# Side-chain substitutions in a minibinder against a DNA alkylation repair protein

The target is a DNA alkylation repair protein from *Rothia nasimurium*, possibly a single domain of it.

Target sequence: MKPWLRRPIPPMPPPMAAYMRDQFPFLGIKTPQCRELIKPLLAEARVDVKTQGIDRSFVEVCWQAPEREFQYAALDYLHALRRYLEPEDIDWLRDLIEEKSWWDTVDRLDTMVGEILWRNPNDDLMLAWAQDANMWVRRVAI

Starting minibinder: MSESLSQYIYLKVGYAFALRLKKVLKRRGKTGAAEKVQKILDRIDEMMEKNDPESYDELKEIMEELFEIAKQ

The two are predicted to dock like this:
Amino acid sequence: MKPWLRRPIPPMPPPMAAYMRDQFPFLGIKTPQCRELIKPLLAEARVDVKTQGIDRSFVEVCWQAPEREFQYAALDYLHALRRYLEPEDIDWLRDLIEEKSWWDTVDRLDTMVGEILWRNPNDDLMLAWAQDANMWVRRVAI
Amino acid sequence: MSESLSQYIYLKVGYAFALRLKKVLKRRGKTGAAEKVQKILDRIDEMMEKNDPESYDELKEIMEELFEIAKQ
């Protein structure tokens, strides 16, 4: 393990409004190029998750990258491994919902929370989220 | 500044992708391609050990190298 890999990334300021959707940079890398890199990685991740669980550090690094394609890669990763998400991951998924929020990421994270709650119902949690100060957290609860 | 932080994050992302791609290539017996990825990992490790933002490379360049290797 490289020691610098564990160093925390300082939090970026959260997006302030819908106007901020135009501020998310894109690499201009076409979907086929991303697919060729991600596909073999996802195949190996399905093997590794059985012994190592969800790789939160991979998702977190992707979430903090400026280019939106990395948030999409993290979401593809979570979707591929969605059956391995546990109730203990909900607070962590909430952190992702609150960071770099827009409909494209939040609606996919909604699906991940839904997968957990389908297997582990928790009406009290969703009632609390429906009253949250963050509009994106409220959106997931609806 | 936010530019220096972005380059630091870029290298962490590139490292994460490269590390996993190397594992895939080794499992598939593509030793030559895996060695090319190891050189990218070593380059990133050196930059991060220096912890000097002015020495960091652009993530796009690293990701394009990884895309080319993954095609093989």
């Amino acid at each position: 393990m490289k020691p610098w890999l564990r160093r925390p990334i300082p939090p970026m300021p959260p997006p302030m409004a819908a106007y901020m959707r135009d501020q998310f940079p894109f690499l201009g890398i076409k979907t086929p190029q991303c697919r060729e890199l991600i596909k073999p990685l996802l195949a190996e991740a399905r093997v590794d998750v059985k012994t190592q669980g969800i790789d939160r550090s991979f998702v977190e690094v992707c979430w903090q990258a400026p280019e939106r394609e990395f948030q999409y890669a993290a979401l593809d990763y979570l979707h591929a491994l969605r059956r391995y998400l546990e109730p203990e991951d909900i607070d962590w998924l909430r952190d992702l919902i609150e960071e770099k929020s827009w409909w494209d990421t939040v609606d996919r994270l909604d699906t991940m929370v839904g997968e957990i709650l389908w297997r582990n119902p928790n009406d009290d949690l969703m009632l609390a989220w429906a009253q949250d100060a963050n509009m994106w957290v409220r959106r997931v609860a609806i | 500044m936010s530019e220096s932080l972005s380059q630091y994050i870029y290298l962490k992302v590139g490292y994460a992708f490269a590390l996993r791609l190397k594992k895939v290539l080794k499992r598939r017996g593509k030793t030559g391609a895996a060695e090319k990825v190891q050189k990218i990992l070593d380059r990133i490790d050196e930059m991060m050990e220096k912890n000097d933002p002015e020495s960091y490379d652009e993530l796009k360049e690293i990701m394009e190298e990884l895309f080319e290797i993954a095609k093989q």

All structures and binding effects described here are computed, not measured.

## Round 1: F67I

The binder with F67I is predicted to outbind the starting design by a wide margin. Phe67, in the binder's third helix, lies against target Ile29, Gln33, Cys34 and Leu37, and isoleucine keeps all but Cys34. Elsewhere, binder Leu21 reaches target Leu37, while Lys60 and Met63 reach target Leu27, suggesting that the smaller side chain lets the helices seat more closely. This variant becomes the working design.

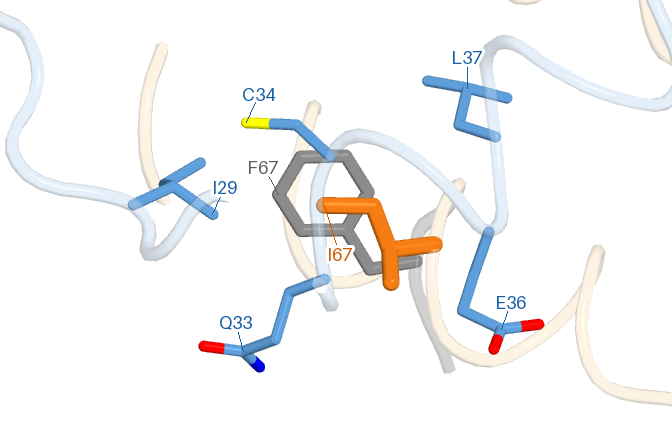
F67I beside target Ile29, Gln33, Cys34 and Leu37, with the old side chain gray, the new one orange and target residues blue. Dashes in these pictures mark polar contacts in a single prediction; the discussion ignores those that don't recur across predictions.

## Round 2: R27F

Following R27F, the binder is predicted to bind more weakly. Arg27, in the first helix, forms salt bridges with target Glu44 and Asp48, whereas phenylalanine finds no lasting partner. Binder Arg20 gains contact with target Leu41, but this apparently cannot offset the lost charge pairing. Arg27 stays.

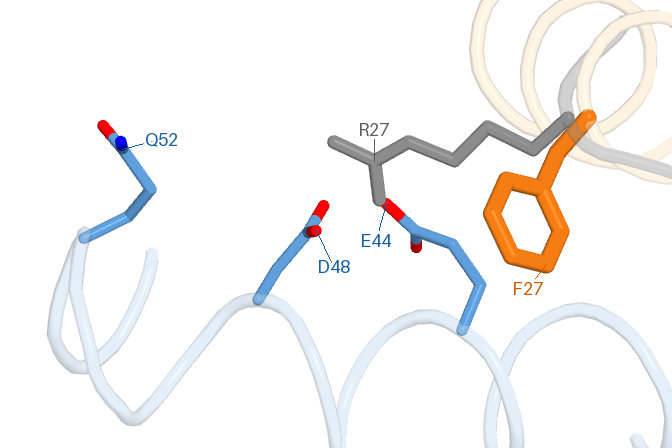
R27F beside target Glu44, Asp48 and Gln52.

## Round 3: K23T

For K23T, the prediction is that binding deteriorates sharply. Lys23, a turn before Arg27, also pairs with target Asp48, and the short, neutral threonine makes no persistent contact. Binder Arg27 stops packing against target Glu44, although Arg20 again gains Leu41. This acidic patch seems to need long, positive side chains, and Lys23 is retained.

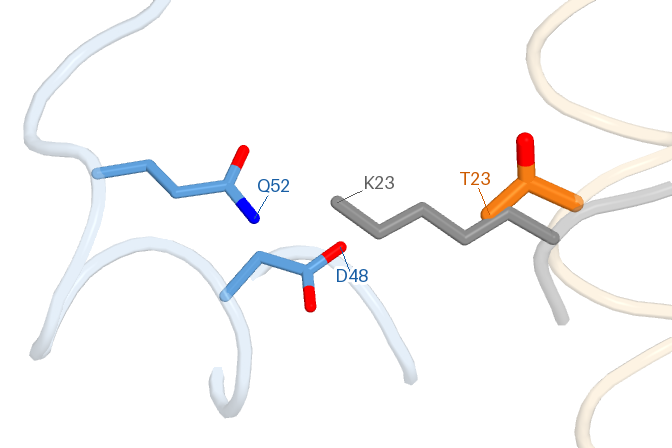
K23T beside target Asp48 and Gln52.

## Round 4: E64Q

The binder with E64Q is expected to match the working design. Glutamate and glutamine at this third-helix position both rest against target Ile29, so the contact probably does not depend on charge. The substitution is not adopted.

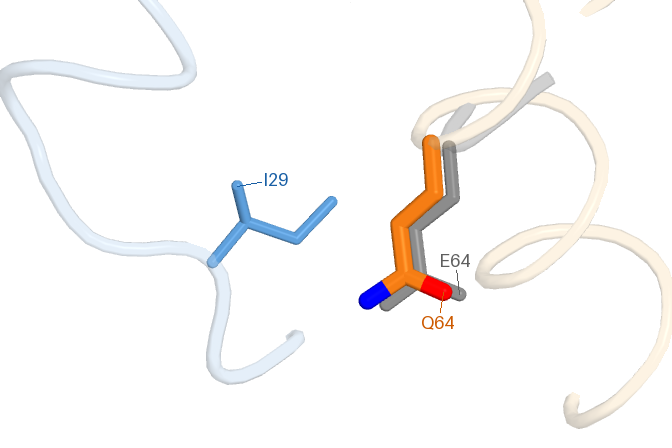
E64Q beside target Ile29.

## Round 5: L21K

Following L21K, the modelled binder binds far more weakly. Leu21, in the first helix, touches target Leu37, but the lysine variant cannot be placed reliably on the target, so its contacts are unknown. The cost of burying a charge against a nonpolar surface is a plausible cause. Leu21 stays.

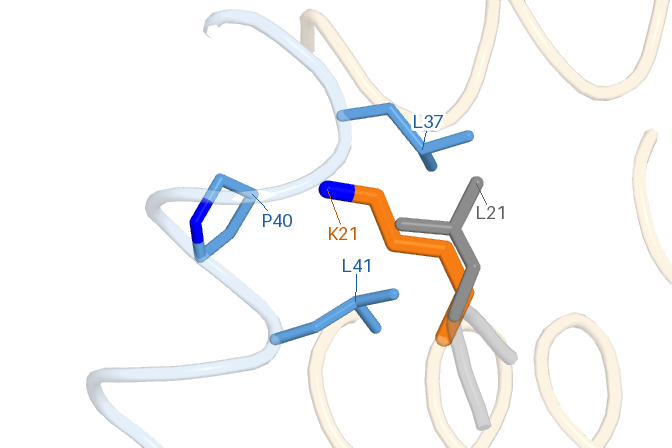
L21K, superimposed on the earlier design's pose, beside target Leu37, Pro40 and Leu41.

## Round 6: Y10R

With Y10R, predicted binding improves. Tyr10, in the first helix, lies against the target loop at Pro66 and Glu67 and hydrogen-bonds to Glu67. Arginine preserves the packing and forms a salt bridge instead, while binder Val13 gains target Cys62 and Leu59 gains target Leu27. The benefit may come from a better polar fit to the loop, and need not come from charge itself. The working design now carries F67I+Y10R.

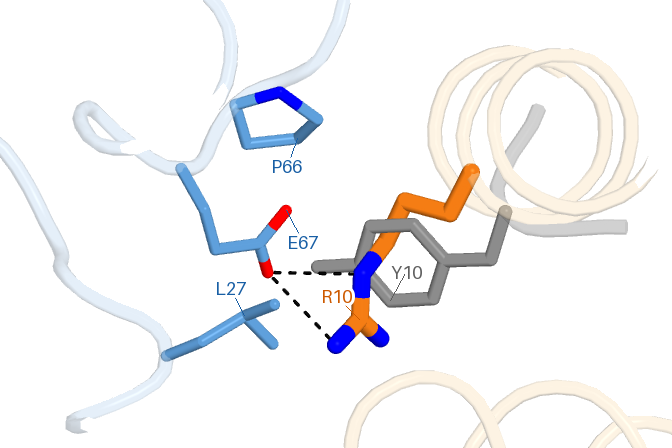
Y10R with target Leu27, Pro66 and Glu67.

## Round 7: K12M

The binder with K12M is predicted to equal the working design. Lys12, in the first helix, contacts target Ile9 and Val61, whereas methionine only grazes Val61. That packing seems to contribute little, and lysine is kept.

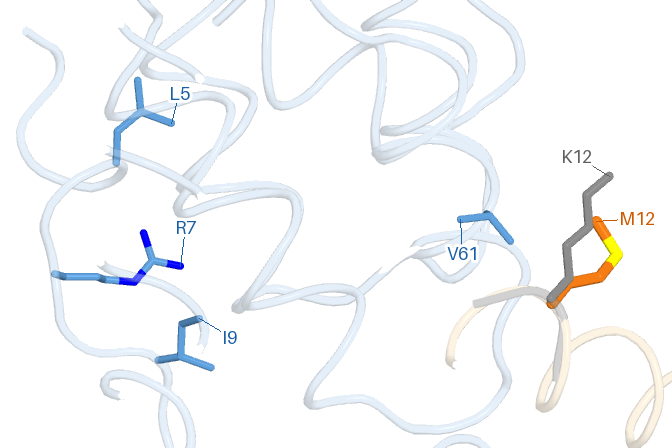
K12M beside target Leu5, Arg7, Ile9 and Val61.

## Round 8: Y8N

Following Y8N, the binder is expected to bind about as strongly as before. Tyr8, early in the first helix, hydrogen-bonds to the backbone of target Trp4 and Arg7 and leans on Arg7. Asparagine sustains none of this, perhaps at little cost because water can satisfy the same backbone groups. Tyr8 remains.

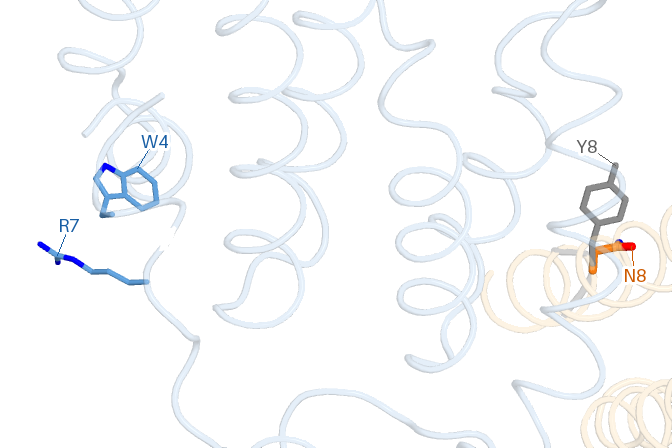
Y8N beside target Trp4 and Arg7.

## Round 9: Y8E

For Y8E, computed binding holds steady. Glutamate likewise gives up the tyrosine's contacts, and it forms no stable pair with target Arg7 despite the opposite charge. Position 8 appears dispensable, and the working design is unchanged.

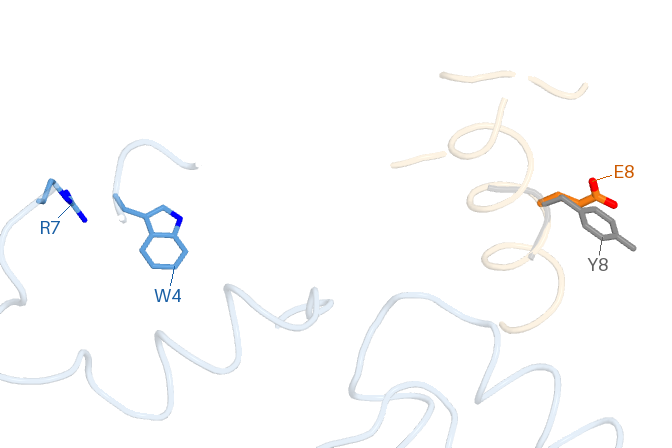
Y8E beside target Trp4 and Arg7.

## Round 10: E64L

The binder with E64L is predicted to perform on a par with the working design. Leucine meets target Ile29 as glutamate and glutamine do, so this contact seems to reward no extra hydrophobicity. Glu64 is kept.

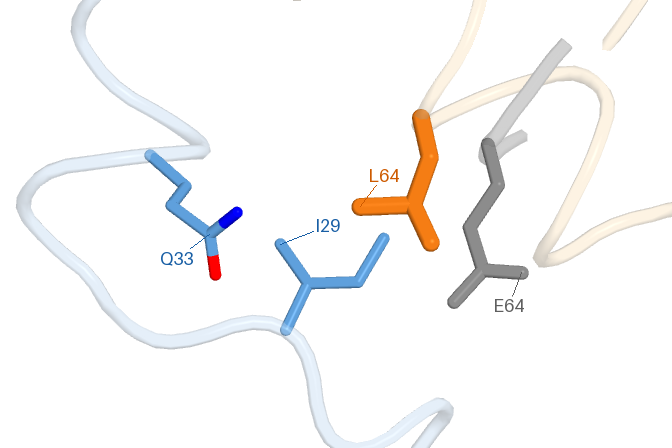
E64L beside target Ile29 and Gln33.

## Round 11: R10H

Following R10H, the modelled binder binds about as strongly as before. Histidine still lies against target Pro66 and Glu67, with a hydrogen bond replacing the salt bridge. Binder Arg20 gains a hydrogen bond to target Ser57, and Val13 loses target Cys62. The salt bridge therefore seems unnecessary, though the contacts do not explain why histidine keeps pace with arginine when tyrosine does not. Arg10 stays.

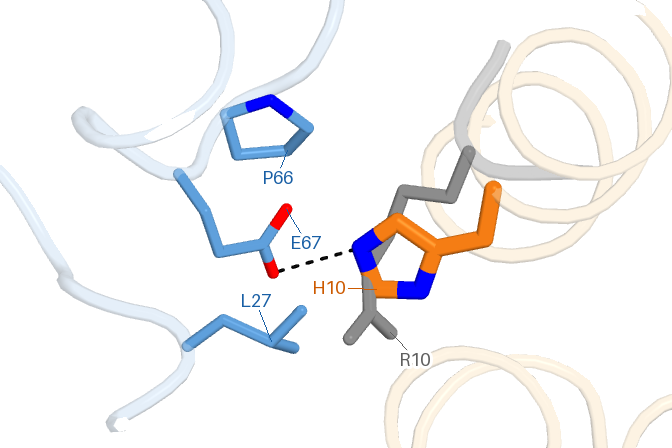
R10H with target Leu27, Pro66 and Glu67.

## Round 12: F17L

With F17L, predicted binding is essentially unchanged. Phe17, midway along the first helix, occupies a hydrophobic pocket formed by target Leu37, Ile38, Leu41, Phe58, Cys62 and Phe70. Leucine retains only Phe58 and Phe70, while binder Arg20 picks up Leu41. A smaller nonpolar side chain apparently suffices, but brings no advantage, so Phe17 is kept.

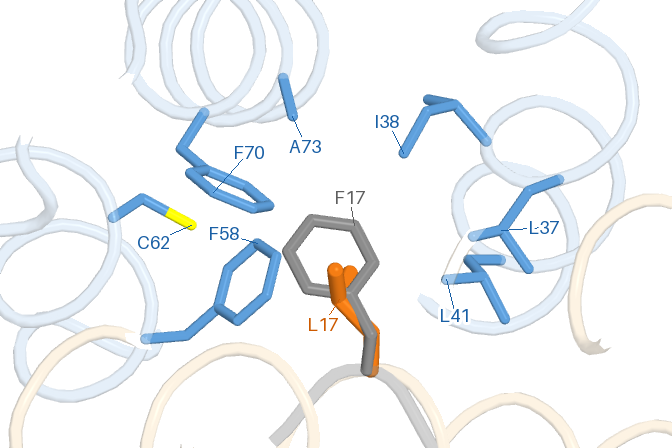
F17L among target Leu37, Ile38, Leu41, Phe58, Cys62 and Phe70.

## Round 13: D45G

The binder with D45G is expected to match the working design. Asp45, in the second helix, forms a salt bridge with target Lys2 and a hydrogen bond to Trp4, and glycine loses both. Such bonds near a potentially mobile chain end may be worth little. The substitution is set aside.

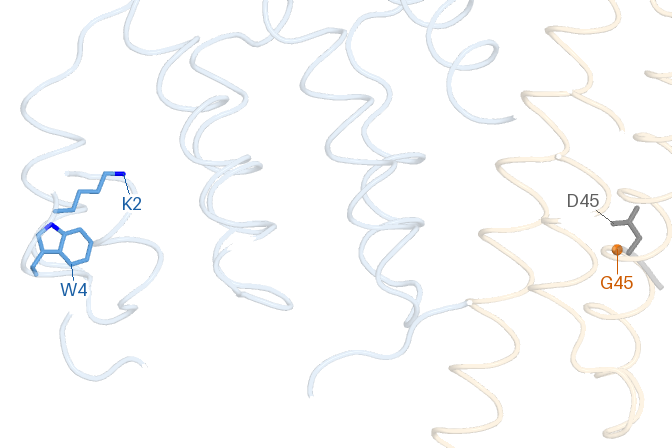
D45G beside target Lys2 and Trp4.

## Round 14: L21D

Following L21D, the binder is predicted to bind much more weakly. Leu21 now rests on target Leu37 and Leu41, whereas aspartate touches only Pro40. The disturbance spreads, as binder Phe17 loses target Ile38 and Cys62, and Val24 loses Leu41. Since both charges fare badly here, the position probably requires a nonpolar side chain. Leu21 is retained.

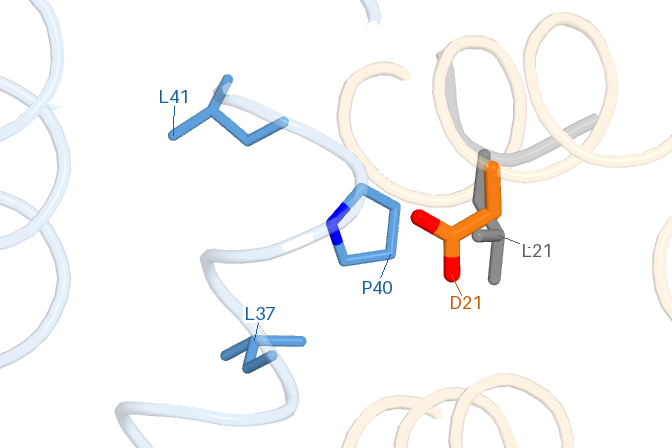
L21D beside target Leu37, Pro40 and Leu41.

## Round 15: D45N

For D45N, modelled binding holds steady. Asparagine resembles aspartate in shape, yet maintains no contact with target Lys2 or Trp4. As with glycine, the loss appears unimportant, and Asp45 stays.

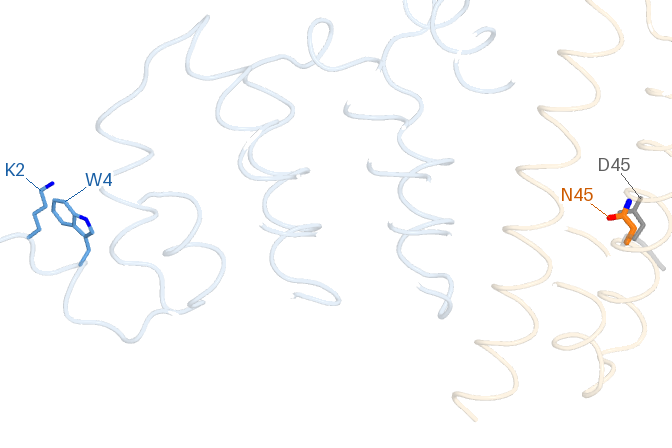
D45N beside target Lys2 and Trp4.

## Round 16: Y15F

The binder with Y15F is predicted to equal the working design. Tyr15, in the first helix, sits against target Trp4 and Leu5, and without the hydroxyl the ring has no consistent contact. This again suggests that the target's N-terminal segment contributes little. Tyr15 remains.

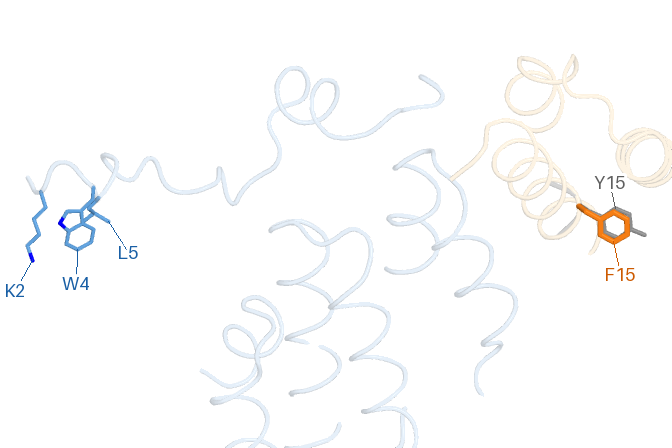
Y15F beside target Lys2, Trp4 and Leu5.

## Round 17: A16L

Following A16L, the binder is expected to bind about as strongly as before. Ala16, in the first helix, only brushes target Phe58 and Val61, while leucine packs against Leu5 and Val61. Binder Lys12 gains packing and a backbone hydrogen bond with target Leu5, and binder Met1 meets target Met12. These additions mostly involve the N-terminal region, which may be why they bring no clear benefit. Ala16 is kept.

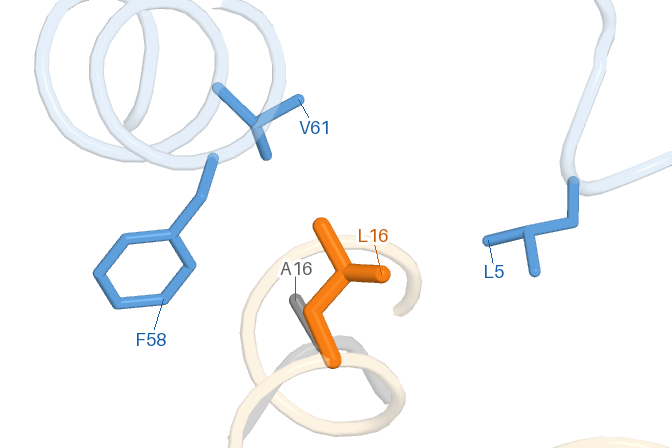
A16L beside target Leu5, Phe58 and Val61.

## Round 18: E68F

With E68F, computed binding stays about level. Glu68, in the third helix, makes only glancing contact with target Gln33, and phenylalanine establishes none that lasts. The position probably faces mostly solvent, and the substitution is not carried forward.

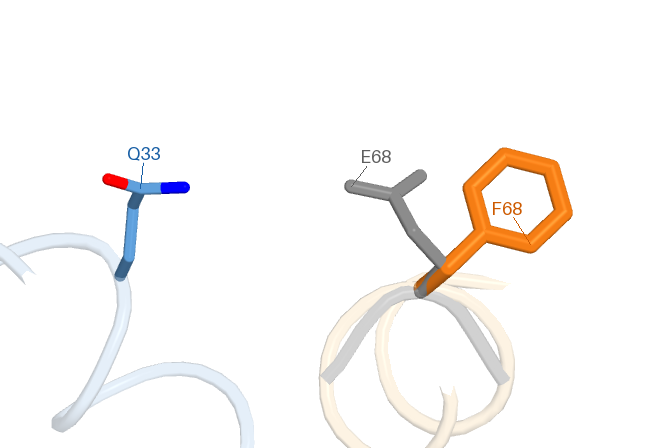
E68F beside target Gln33.

## Round 19: F17Q

The binder with F17Q is predicted to fall far short of the working design. No dependable binding arrangement emerges, so no glutamine contacts can be assigned. Because leucine is tolerated, the likely problem is a polar amide in the hydrophobic pocket around target Phe58 and Phe70, more than the loss of the ring. Phe17 stays.

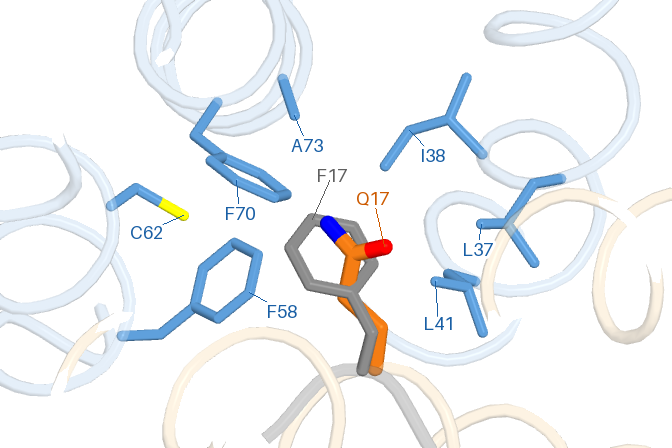
F17Q with target Leu37, Ile38, Leu41, Phe58, Cys62 and Phe70.

## The final design and the target's preferences

The best design carries F67I+Y10R. It is predicted to bind far better than the starting design, with a confidently modelled interface.

Final sequence: MSESLSQYIRLKVGYAFALRLKKVLKRRGKTGAAEKVQKILDRIDEMMEKNDPESYDELKEIMEELIEIAKQ

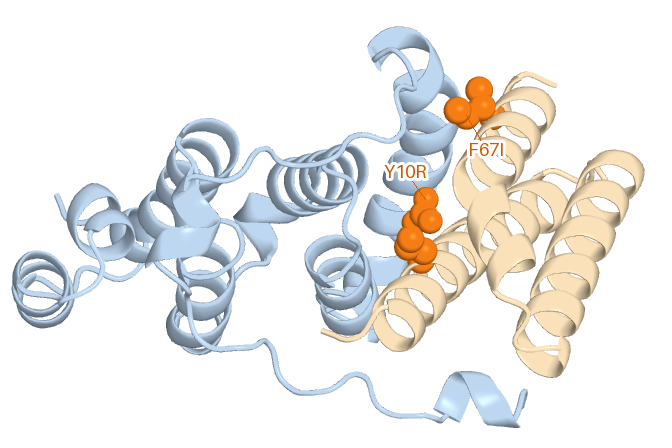
The final complex, with the target pale blue, the binder pale orange and the side chains changed by F67I+Y10R as orange spheres.

The predictions favor a nonpolar core on the binder's first helix: phenylalanine or leucine at position 17, facing target Phe58 and Phe70, and leucine at 21, against target Leu37 and Leu41. On the third helix, they strongly prefer isoleucine to phenylalanine at 67, beside target Ile29, Gln33 and Leu37.

Around this core, they favor long, positive side chains at binder positions 23 and 27 for target Glu44 and Asp48, and arginine or histidine at 10 for target Glu67. Binder positions 8, 12, 15, 16, 45, 64 and 68 accept the substitutions tried without clear gain or loss, even where hydrogen bonds or salt bridges disappear. The changes to avoid, according to the predictions, are a polar side chain at 17, a charge at 21, and removal of either basic residue facing the target's acidic patch.